# Sequence changes in a minibinder against PTS sugar transporter subunit IIA

The target is PTS sugar transporter subunit IIA from Elusimicrobiota bacterium.

Target sequence: MSQRTNPALAELLVPAAVACDLKASDKDGVLAELCGLAAFAGLVKESGAPLQAVRQREAQGSTGCGSGVAVPHARLAGLDRTAVAVGLSRAGVEFGSVDREPVHIFFLLLGPAGSPEAYLKALSQVARLVKETDFRKALRACASPAEVVALIRSHAV

Starting binder sequence: MIIKVHYESDGLELDLEFDKDTKLLYAIVRRNGEERKYVINLKDFPFNYDDSDMLIIFAFFYAL

A model of the two together, with the target as the first chain:
Amino acid sequence: MSQRTNPALAELLVPAAVACDLKASDKDGVLAELCGLAAFAGLVKESGAPLQAVRQREAQGSTGCGSGVAVPHARLAGLDRTAVAVGLSRAGVEFGSVDREPVHIFFLLLGPAGSPEAYLKALSQVARLVKETDFRKALRACASPAEVVALIRSHAV
Amino acid sequence: MIIKVHYESDGLELDLEFDKDTKLLYAIVRRNGEERKYVINLKDFPFNYDDSDMLIIFAFFYAL
Repeated sequence: MSQRTNPALAELLVPAAVACDLKASDKDGVLAELCGLAAFAGLVKESGAPLQAVRQREAQGSTGCGSGVAVPHARLAGLDRTAVAVGLSRAGVEFGSVDREPVHIFFLLLGPAGSPEAYLKALSQVARLVKETDFRKALRACASPAEVVALIRSHAV
Repeated sequence: MIIKVHYESDGLELDLEFDKDTKLLYAIVRRNGEERKYVINLKDFPFNYDDSDMLIIFAFFYAL
């Protein structure tokens, strides 16, 4: 049976990997909470190796790309599929963002080390969605993981 | 030093060149026979990015 080689963002996202009110109040706490979501959802075997990889990447420069958005990301050895987690912070977190504003919307992306195409597709889809002001407003207004997933599915290809 | 990135999916083609000395990101976006060129100034962004994934994010976030 042939399987799609590059799943869309909407196909990668599950409600168990969504938190509508992150509890963390600082950058490292957010990274840990997001990796914990991915592990809870079964997208990675455990949160430790993903967290270490994401910490190492974030240390090279913030993934806070402006307008309250950050995209923490890393490529992992031993990961078979692209993993996506979404976190929302109502209070906002100081993340070293390029516009120096707090971050409220987090998309964690973890990709396989040796096969980047699906991972890069997910990255591009996230960036295209979160650049839009109406999407960011709608996303922050979501009250449940199911609402987040539905919103992304209605906008993503 | 110049970092070059090529990305292609769903009929969209993106070619990036990031000049680490000037901190300028040059992007060429092609879709449906159209080509658009962008220059994104990353001078005030956190530096030491060898991360081509972040360059793709910046291109889509700021150019498109």

Nothing here has been measured experimentally; all structures and effects on binding are computed predictions.

## 1. Phe45Gly

Versus the parent sequence (the best design so far, here the starting binder), Phe45Gly is predicted to bind far worse. Phe45 lies in a binder loop and rests against target Val98, whereas the glycine variant cannot be placed reliably on the target. Glycine removes the hydrophobic side chain and makes the backbone more flexible, and either effect could account for the loss. The change is discarded.

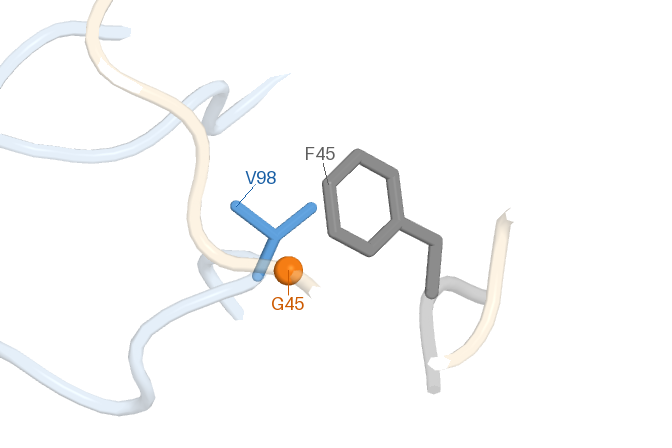
Binder change Phe45Gly beside target Val98, with the old side chain in gray, the new residue in orange and the target in blue. Here and below, any dashes link polar atoms that lie close in one sampled model; a bond that most other predictions lack is treated as absent in the text.

## 2. Asp51Thr

With Asp51Thr installed, the design is expected to be a far inferior binder. In the parent sequence, loop residue Asp51 lies against target Arg57, forms a salt bridge with it and hydrogen-bonds to target His73. The variant has no dependable binding geometry. Neutral threonine cannot replace the salt bridge, which suggests that the carboxylate helps anchor this loop. Asp51 stays.

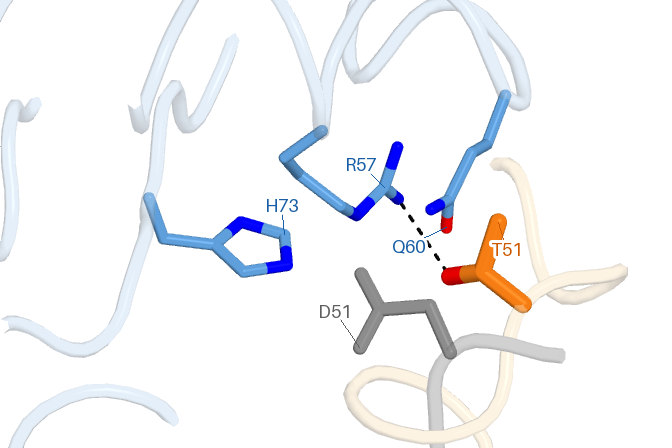
Binder change Asp51Thr with target Arg57, Gln60 and His73.

## 3. Phe60Tyr

Modeling suggests that the binder loses affinity upon Phe60Tyr. Phe60, in the binder helix, packs against Ser124 and Arg128 of a target helix; with tyrosine, the binder's placement becomes uncertain. The added hydroxyl may be hard to accommodate where the helices meet, since burying a polar group without a partner is costly. The parent sequence is unchanged.

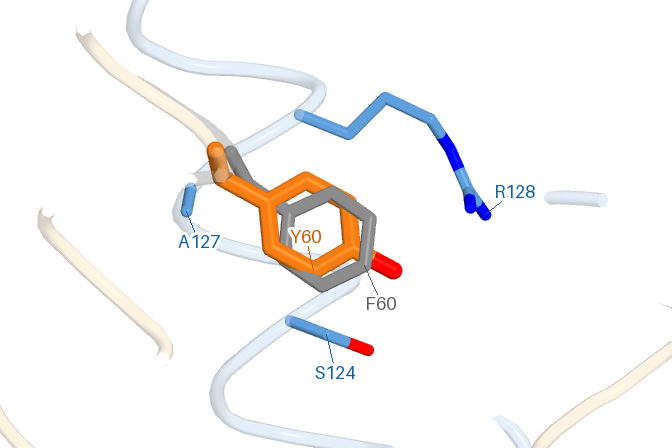
Binder change Phe60Tyr near target Ser124, Ala127 and Arg128.

## 4. Phe61Trp

The Phe61Trp variant is predicted to bind more loosely than the parent sequence. Phe61 extends from the binder helix to target loop residues Cys65 and Gly66 and target helix residues Val130 and Lys131. No trustworthy complex emerges with tryptophan, whose larger ring system may not fit between these parts of the target. The change is not kept.

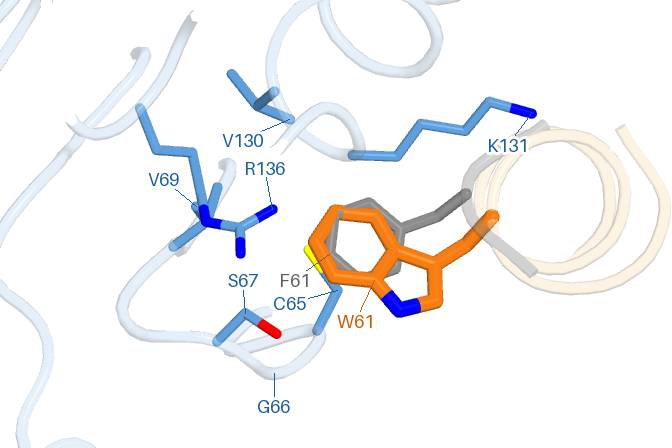
Binder change Phe61Trp among target residues including Cys65, Gly66, Val130 and Lys131.

## 5. Pro46Asn

Compared with the parent sequence, Pro46Asn is predicted to bind better. Binder loop residue Pro46 sits against target Val98, while asparagine only grazes target Ser62. Elsewhere, binder Asp53 gains packing against target His73 and binder Phe61 against target Ser67, although binder Tyr7 loses its contact with target Lys121.

Because Asn46 itself touches so little, the benefit is probably indirect: releasing proline's backbone constraint may let the nearby helix settle more favorably. This variant becomes the parent sequence.

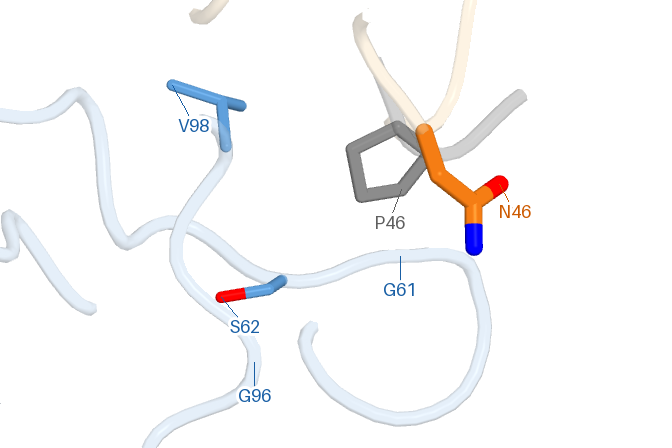
Binder change Pro46Asn with target Gly61, Ser62, Gly96 and Val98.

## 6. Phe60Leu

With Phe60Leu in place, the modeled binder is far inferior. In the current parent sequence, Phe60 covers target Ser124, Ala127 and Arg128, but the leucine variant finds no well-defined position. Leucine is hydrophobic yet smaller and branched. Together with the tyrosine result, this suggests that the target helix favors a flat, wholly nonpolar ring. Phe60 is retained.

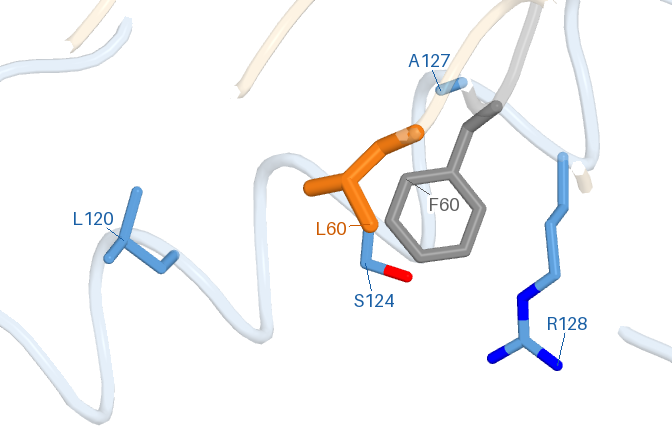
Binder change Phe60Leu alongside target Leu120, Ser124, Ala127 and Arg128.

## 7. Phe45Tyr

Modeling indicates that Phe45Tyr lowers affinity for the target. Tyrosine contacts target Val98 as phenylalanine does, but binder Phe61 no longer reaches target Ser67. A valine side chain offers the hydroxyl no hydrogen-bonding partner, and accommodating that group may shift the binder a little. The change is dropped.

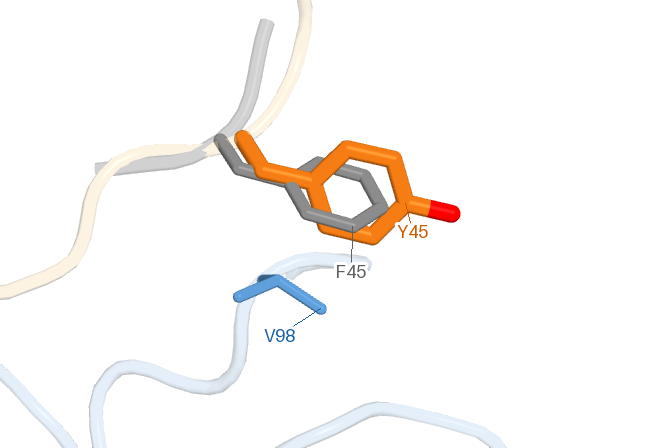
Binder change Phe45Tyr next to target Val98.

## 8. Phe61Met

For Phe61Met, the computed outcome is a tighter binder than the parent sequence. Methionine preserves the packing against target Cys65, Val130 and Lys131, gives up target Gly66 and Ser67, and adds target Ala127. Its flexible, nonpolar chain may follow the space between the target's loop and helix better than a rigid ring, a reading consistent with the loss on introducing tryptophan. Met61 is carried forward with Asn46.

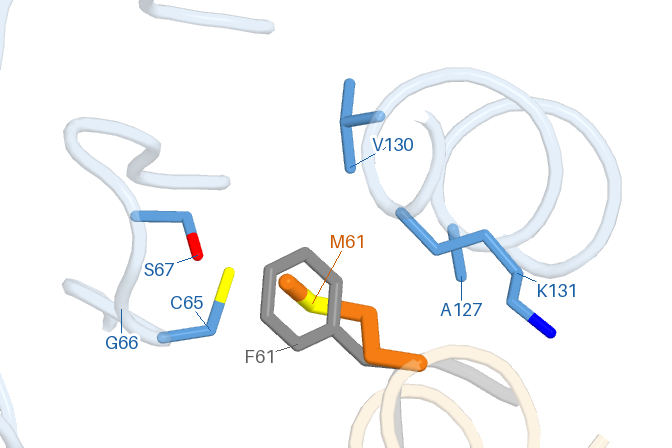
Binder change Phe61Met with target Cys65, Gly66, Ser67, Ala127, Val130 and Lys131.

## 9. Phe45Gln

Relative to the parent sequence, Phe45Gln is predicted to bind far worse. Glutamine still lies against target Val98, so the contact pattern alone does not explain the drop. A polar amide is presumably a poor substitute for a phenyl ring on this hydrophobic side chain, even when it reaches the same spot. Phe45 remains.

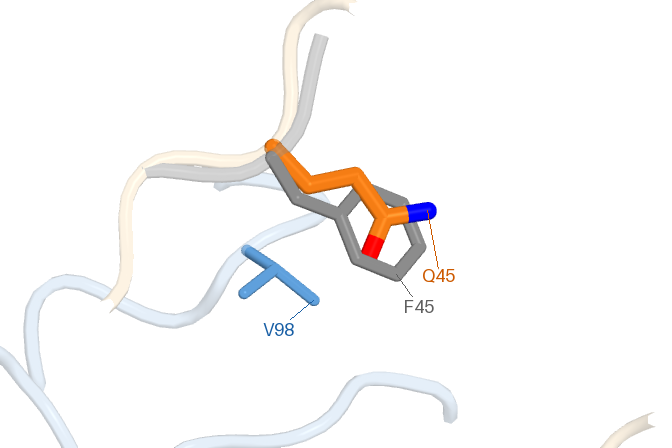
Binder change Phe45Gln beside target Val98.

## 10. Phe58Leu

With Phe58Leu installed, the design is expected to be an inferior binder. From the binder helix, Phe58 spans target Cys65 and Val98. Leucine reaches only Cys65, and binder Met61 also loses contact with target Ala127. The shorter side chain appears unable to bridge these target loops, and the parent sequence stands.

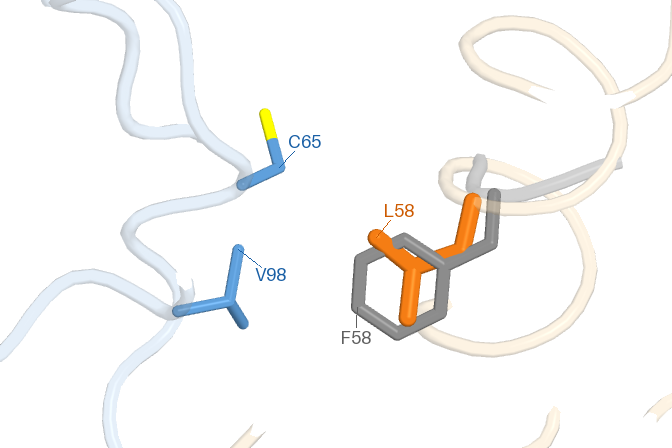
Binder change Phe58Leu with target Cys65 and Val98.

## 11. Met61Asp

Modeling suggests a large loss of affinity upon Met61Asp. Binder Met61 nestles among target Cys65, Ala127, Val130 and Lys131, while the aspartate variant yields no reliable bound arrangement. Although Lys131 is positively charged, the site is otherwise largely nonpolar, and stripping water from a short carboxylate probably costs more than any charge pairing returns. Met61 is kept.

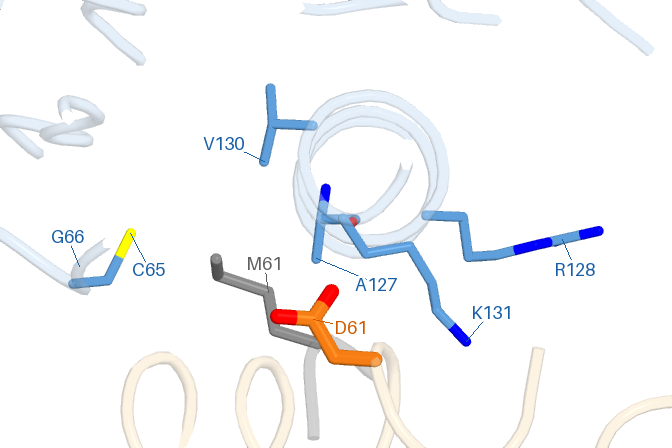
Binder change Met61Asp among target Cys65, Gly66, Ala127, Arg128, Val130 and Lys131.

## 12. Ile57Leu

The Ile57Leu variant is predicted to be a looser binder than the parent sequence. Ile57, in the binder helix, contacts target Cys65, Val71 and Leu123. Leucine keeps Cys65 and Val71 but exchanges Leu123 for target Ala127. Because these isomers have similar size and hydrophobicity, the result points to shape, with isoleucine's branching apparently fitting the patch better. The change is not adopted.

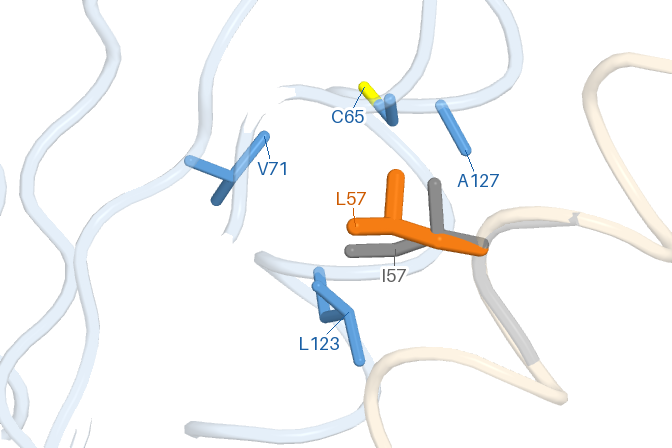
Binder change Ile57Leu near target Cys65, Val71, Leu123 and Ala127.

## 13. Tyr7Ser

Versus the parent sequence, Tyr7Ser binds worse in the model. Tyr7, on the binder's first strand, lies across target Leu120 and Ser124 and hydrogen-bonds to the latter. Serine makes only marginal contact with Leu120. Binder Asp10 gains a salt bridge to target Arg128, while binder Met61 loses target Ala127.

Serine retains a hydroxyl but seems to lack the necessary reach and surface, and the new salt bridge evidently does not compensate. Tyr7 stays.

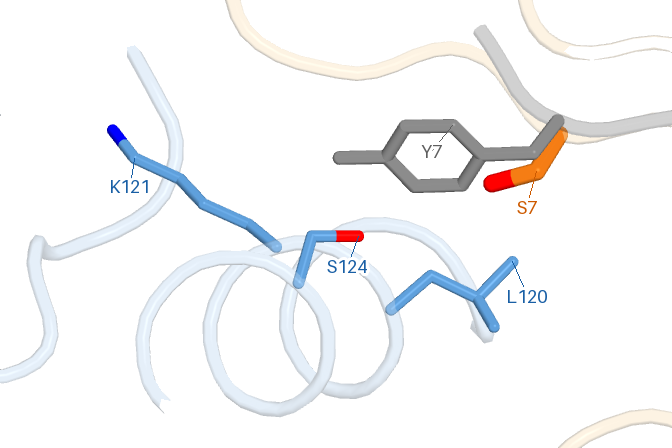
Binder change Tyr7Ser with target Leu120, Lys121 and Ser124.

## 14. Phe45Gly

With Phe45Gly introduced alongside Asn46 and Met61, the predicted binder is again far inferior. The ring that covers target Val98 is gone, and the complex cannot be modeled with confidence. The changes adopted since the first variant apparently do not relieve the dependence on Phe45, which is retained.

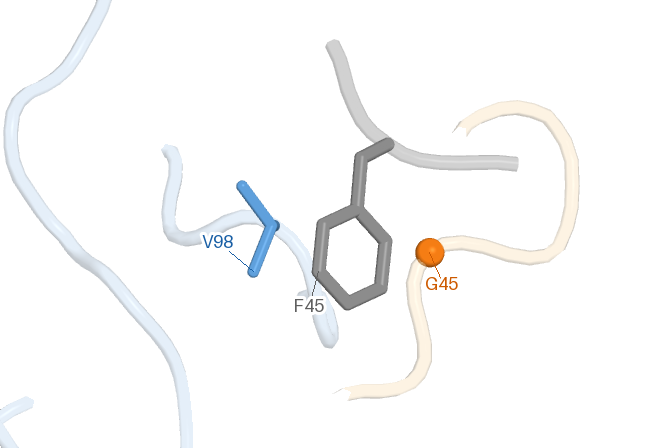
Binder change Phe45Gly shown with target Val98.

## 15. Phe47Tyr

Modeling suggests that the binder roughly retains its affinity upon Phe47Tyr. Binder loop residue Phe47 only brushes target Ser62 and Val98, and tyrosine brushes Val98 alone. Nearby, binder Asn46 gains packing and a backbone-to-backbone hydrogen bond with target Val98. Binder Tyr49 comes against target Gln60, while binder Asn48 loses both its packing and its hydrogen bond there. These gains and losses may cancel, and the parent sequence is left as it is.

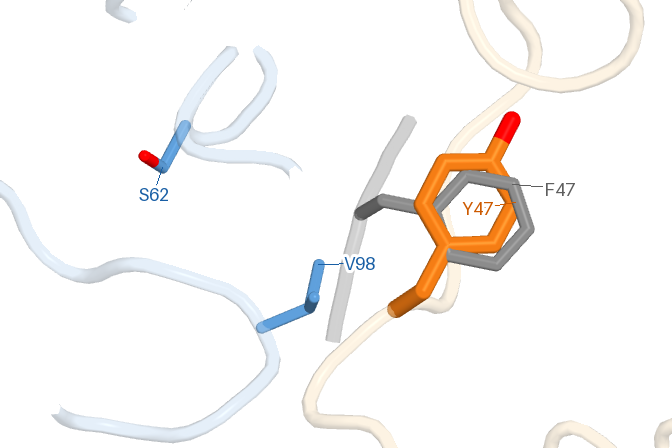
Binder change Phe47Tyr near target Ser62 and Val98.

## 16. Leu64Pro

For Leu64Pro, the prediction is tighter binding than the parent sequence. Leu64, the binder's C-terminal residue, hydrogen-bonds through its backbone to target Lys131. Proline makes no persistent target contact, and the backbone of binder Ala63 takes over that bond. Binder Tyr7 regains target Lys121, and binder Met61 trades target Ala127 for Gly66.

Proline may restrict the chain end in a way that presents Ala63 to the lysine, which would make the benefit indirect. Pro64 joins the parent sequence.

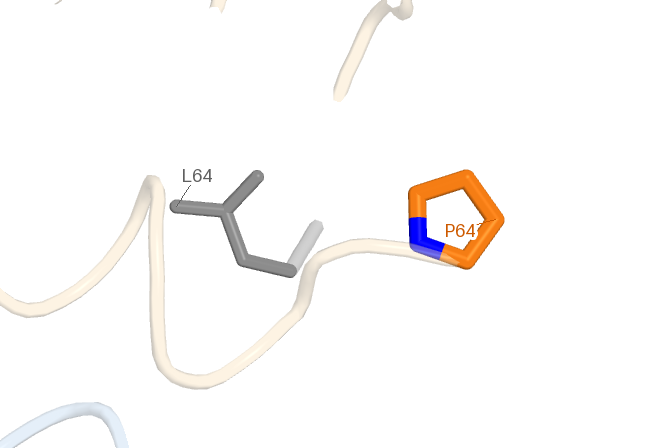
Binder change Leu64Pro, with no target residue near enough to be drawn.

## 17. Phe45Gln

Against the parent sequence that now carries Pro64, Phe45Gln is predicted to bind worse. Glutamine again maintains contact with target Val98, while binder Met61 loses target Gly66. The penalty is less severe than in variant 9, but it supports the same inference that Val98 is better matched by a nonpolar ring. The change is discarded.

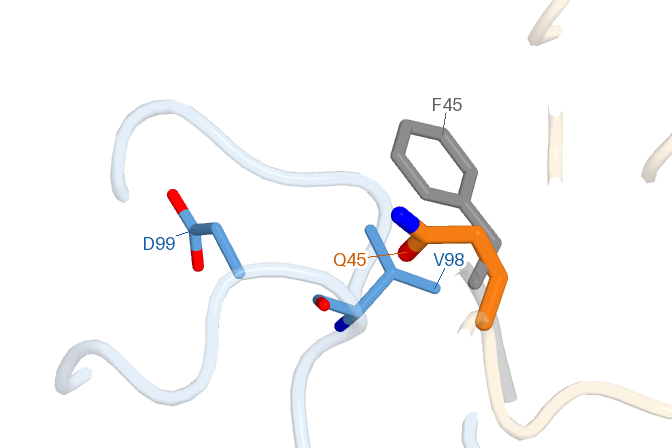
Binder change Phe45Gln with target Val98 and Asp99.

## Final design and target preferences

The best design combines Pro46Asn, Phe61Met and Leu64Pro. It is predicted to bind far better than the starting binder, and its interface is modeled with confidence.

Final binder sequence: MIIKVHYESDGLELDLEFDKDTKLLYAIVRRNGEERKYVINLKDFNFNYDDSDMLIIFAFMYAP

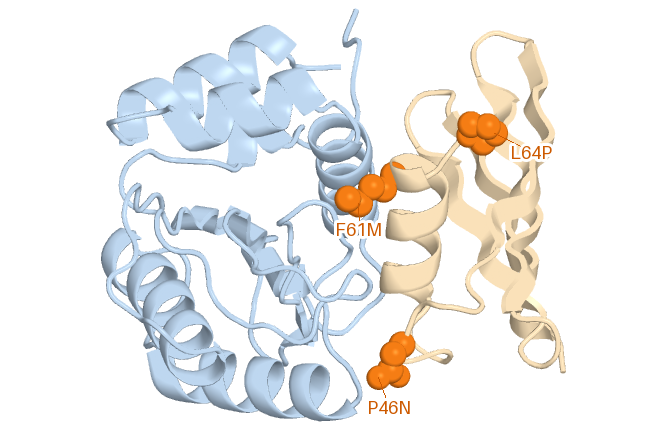
The whole final complex, with the target in pale blue, the binder in pale orange and side chains that differ from the start as orange spheres.

The predictions favor a binder helix with a closely fitted hydrophobic face. Ile57 meets target Cys65, Val71, Leu123 and Ala127, Phe58 bridges target Cys65 and Val98, and Phe60 lies along target Ser124, Ala127 and Arg128. At binder position 61, flexible, nonpolar methionine is the best residue tried. Outside the helix, the favored residues are phenylalanine at binder position 45, against target Val98, and tyrosine at position 7, which both packs against the target helix and hydrogen-bonds to its Ser124.

Acidic binder residues complement the target's basic ones. Asp51 pairs with target Arg57 and is strongly preferred to threonine. Binder Asp53 and Asp10 form modeled salt bridges with target Arg75 and Lys121, respectively, although no variant tests them. Asparagine at binder position 46 and proline at 64 are favored despite little direct contact, probably through their effects on the backbone.

The predictions disfavor glycine or added polarity at binder position 45, leucine at 57, 58 or 60, a ring hydroxyl at 60, tryptophan or aspartate at 61, and shortening Tyr7 to serine. Across the nonpolar contacts, predicted affinity appears to depend on side-chain shape as well as hydrophobicity.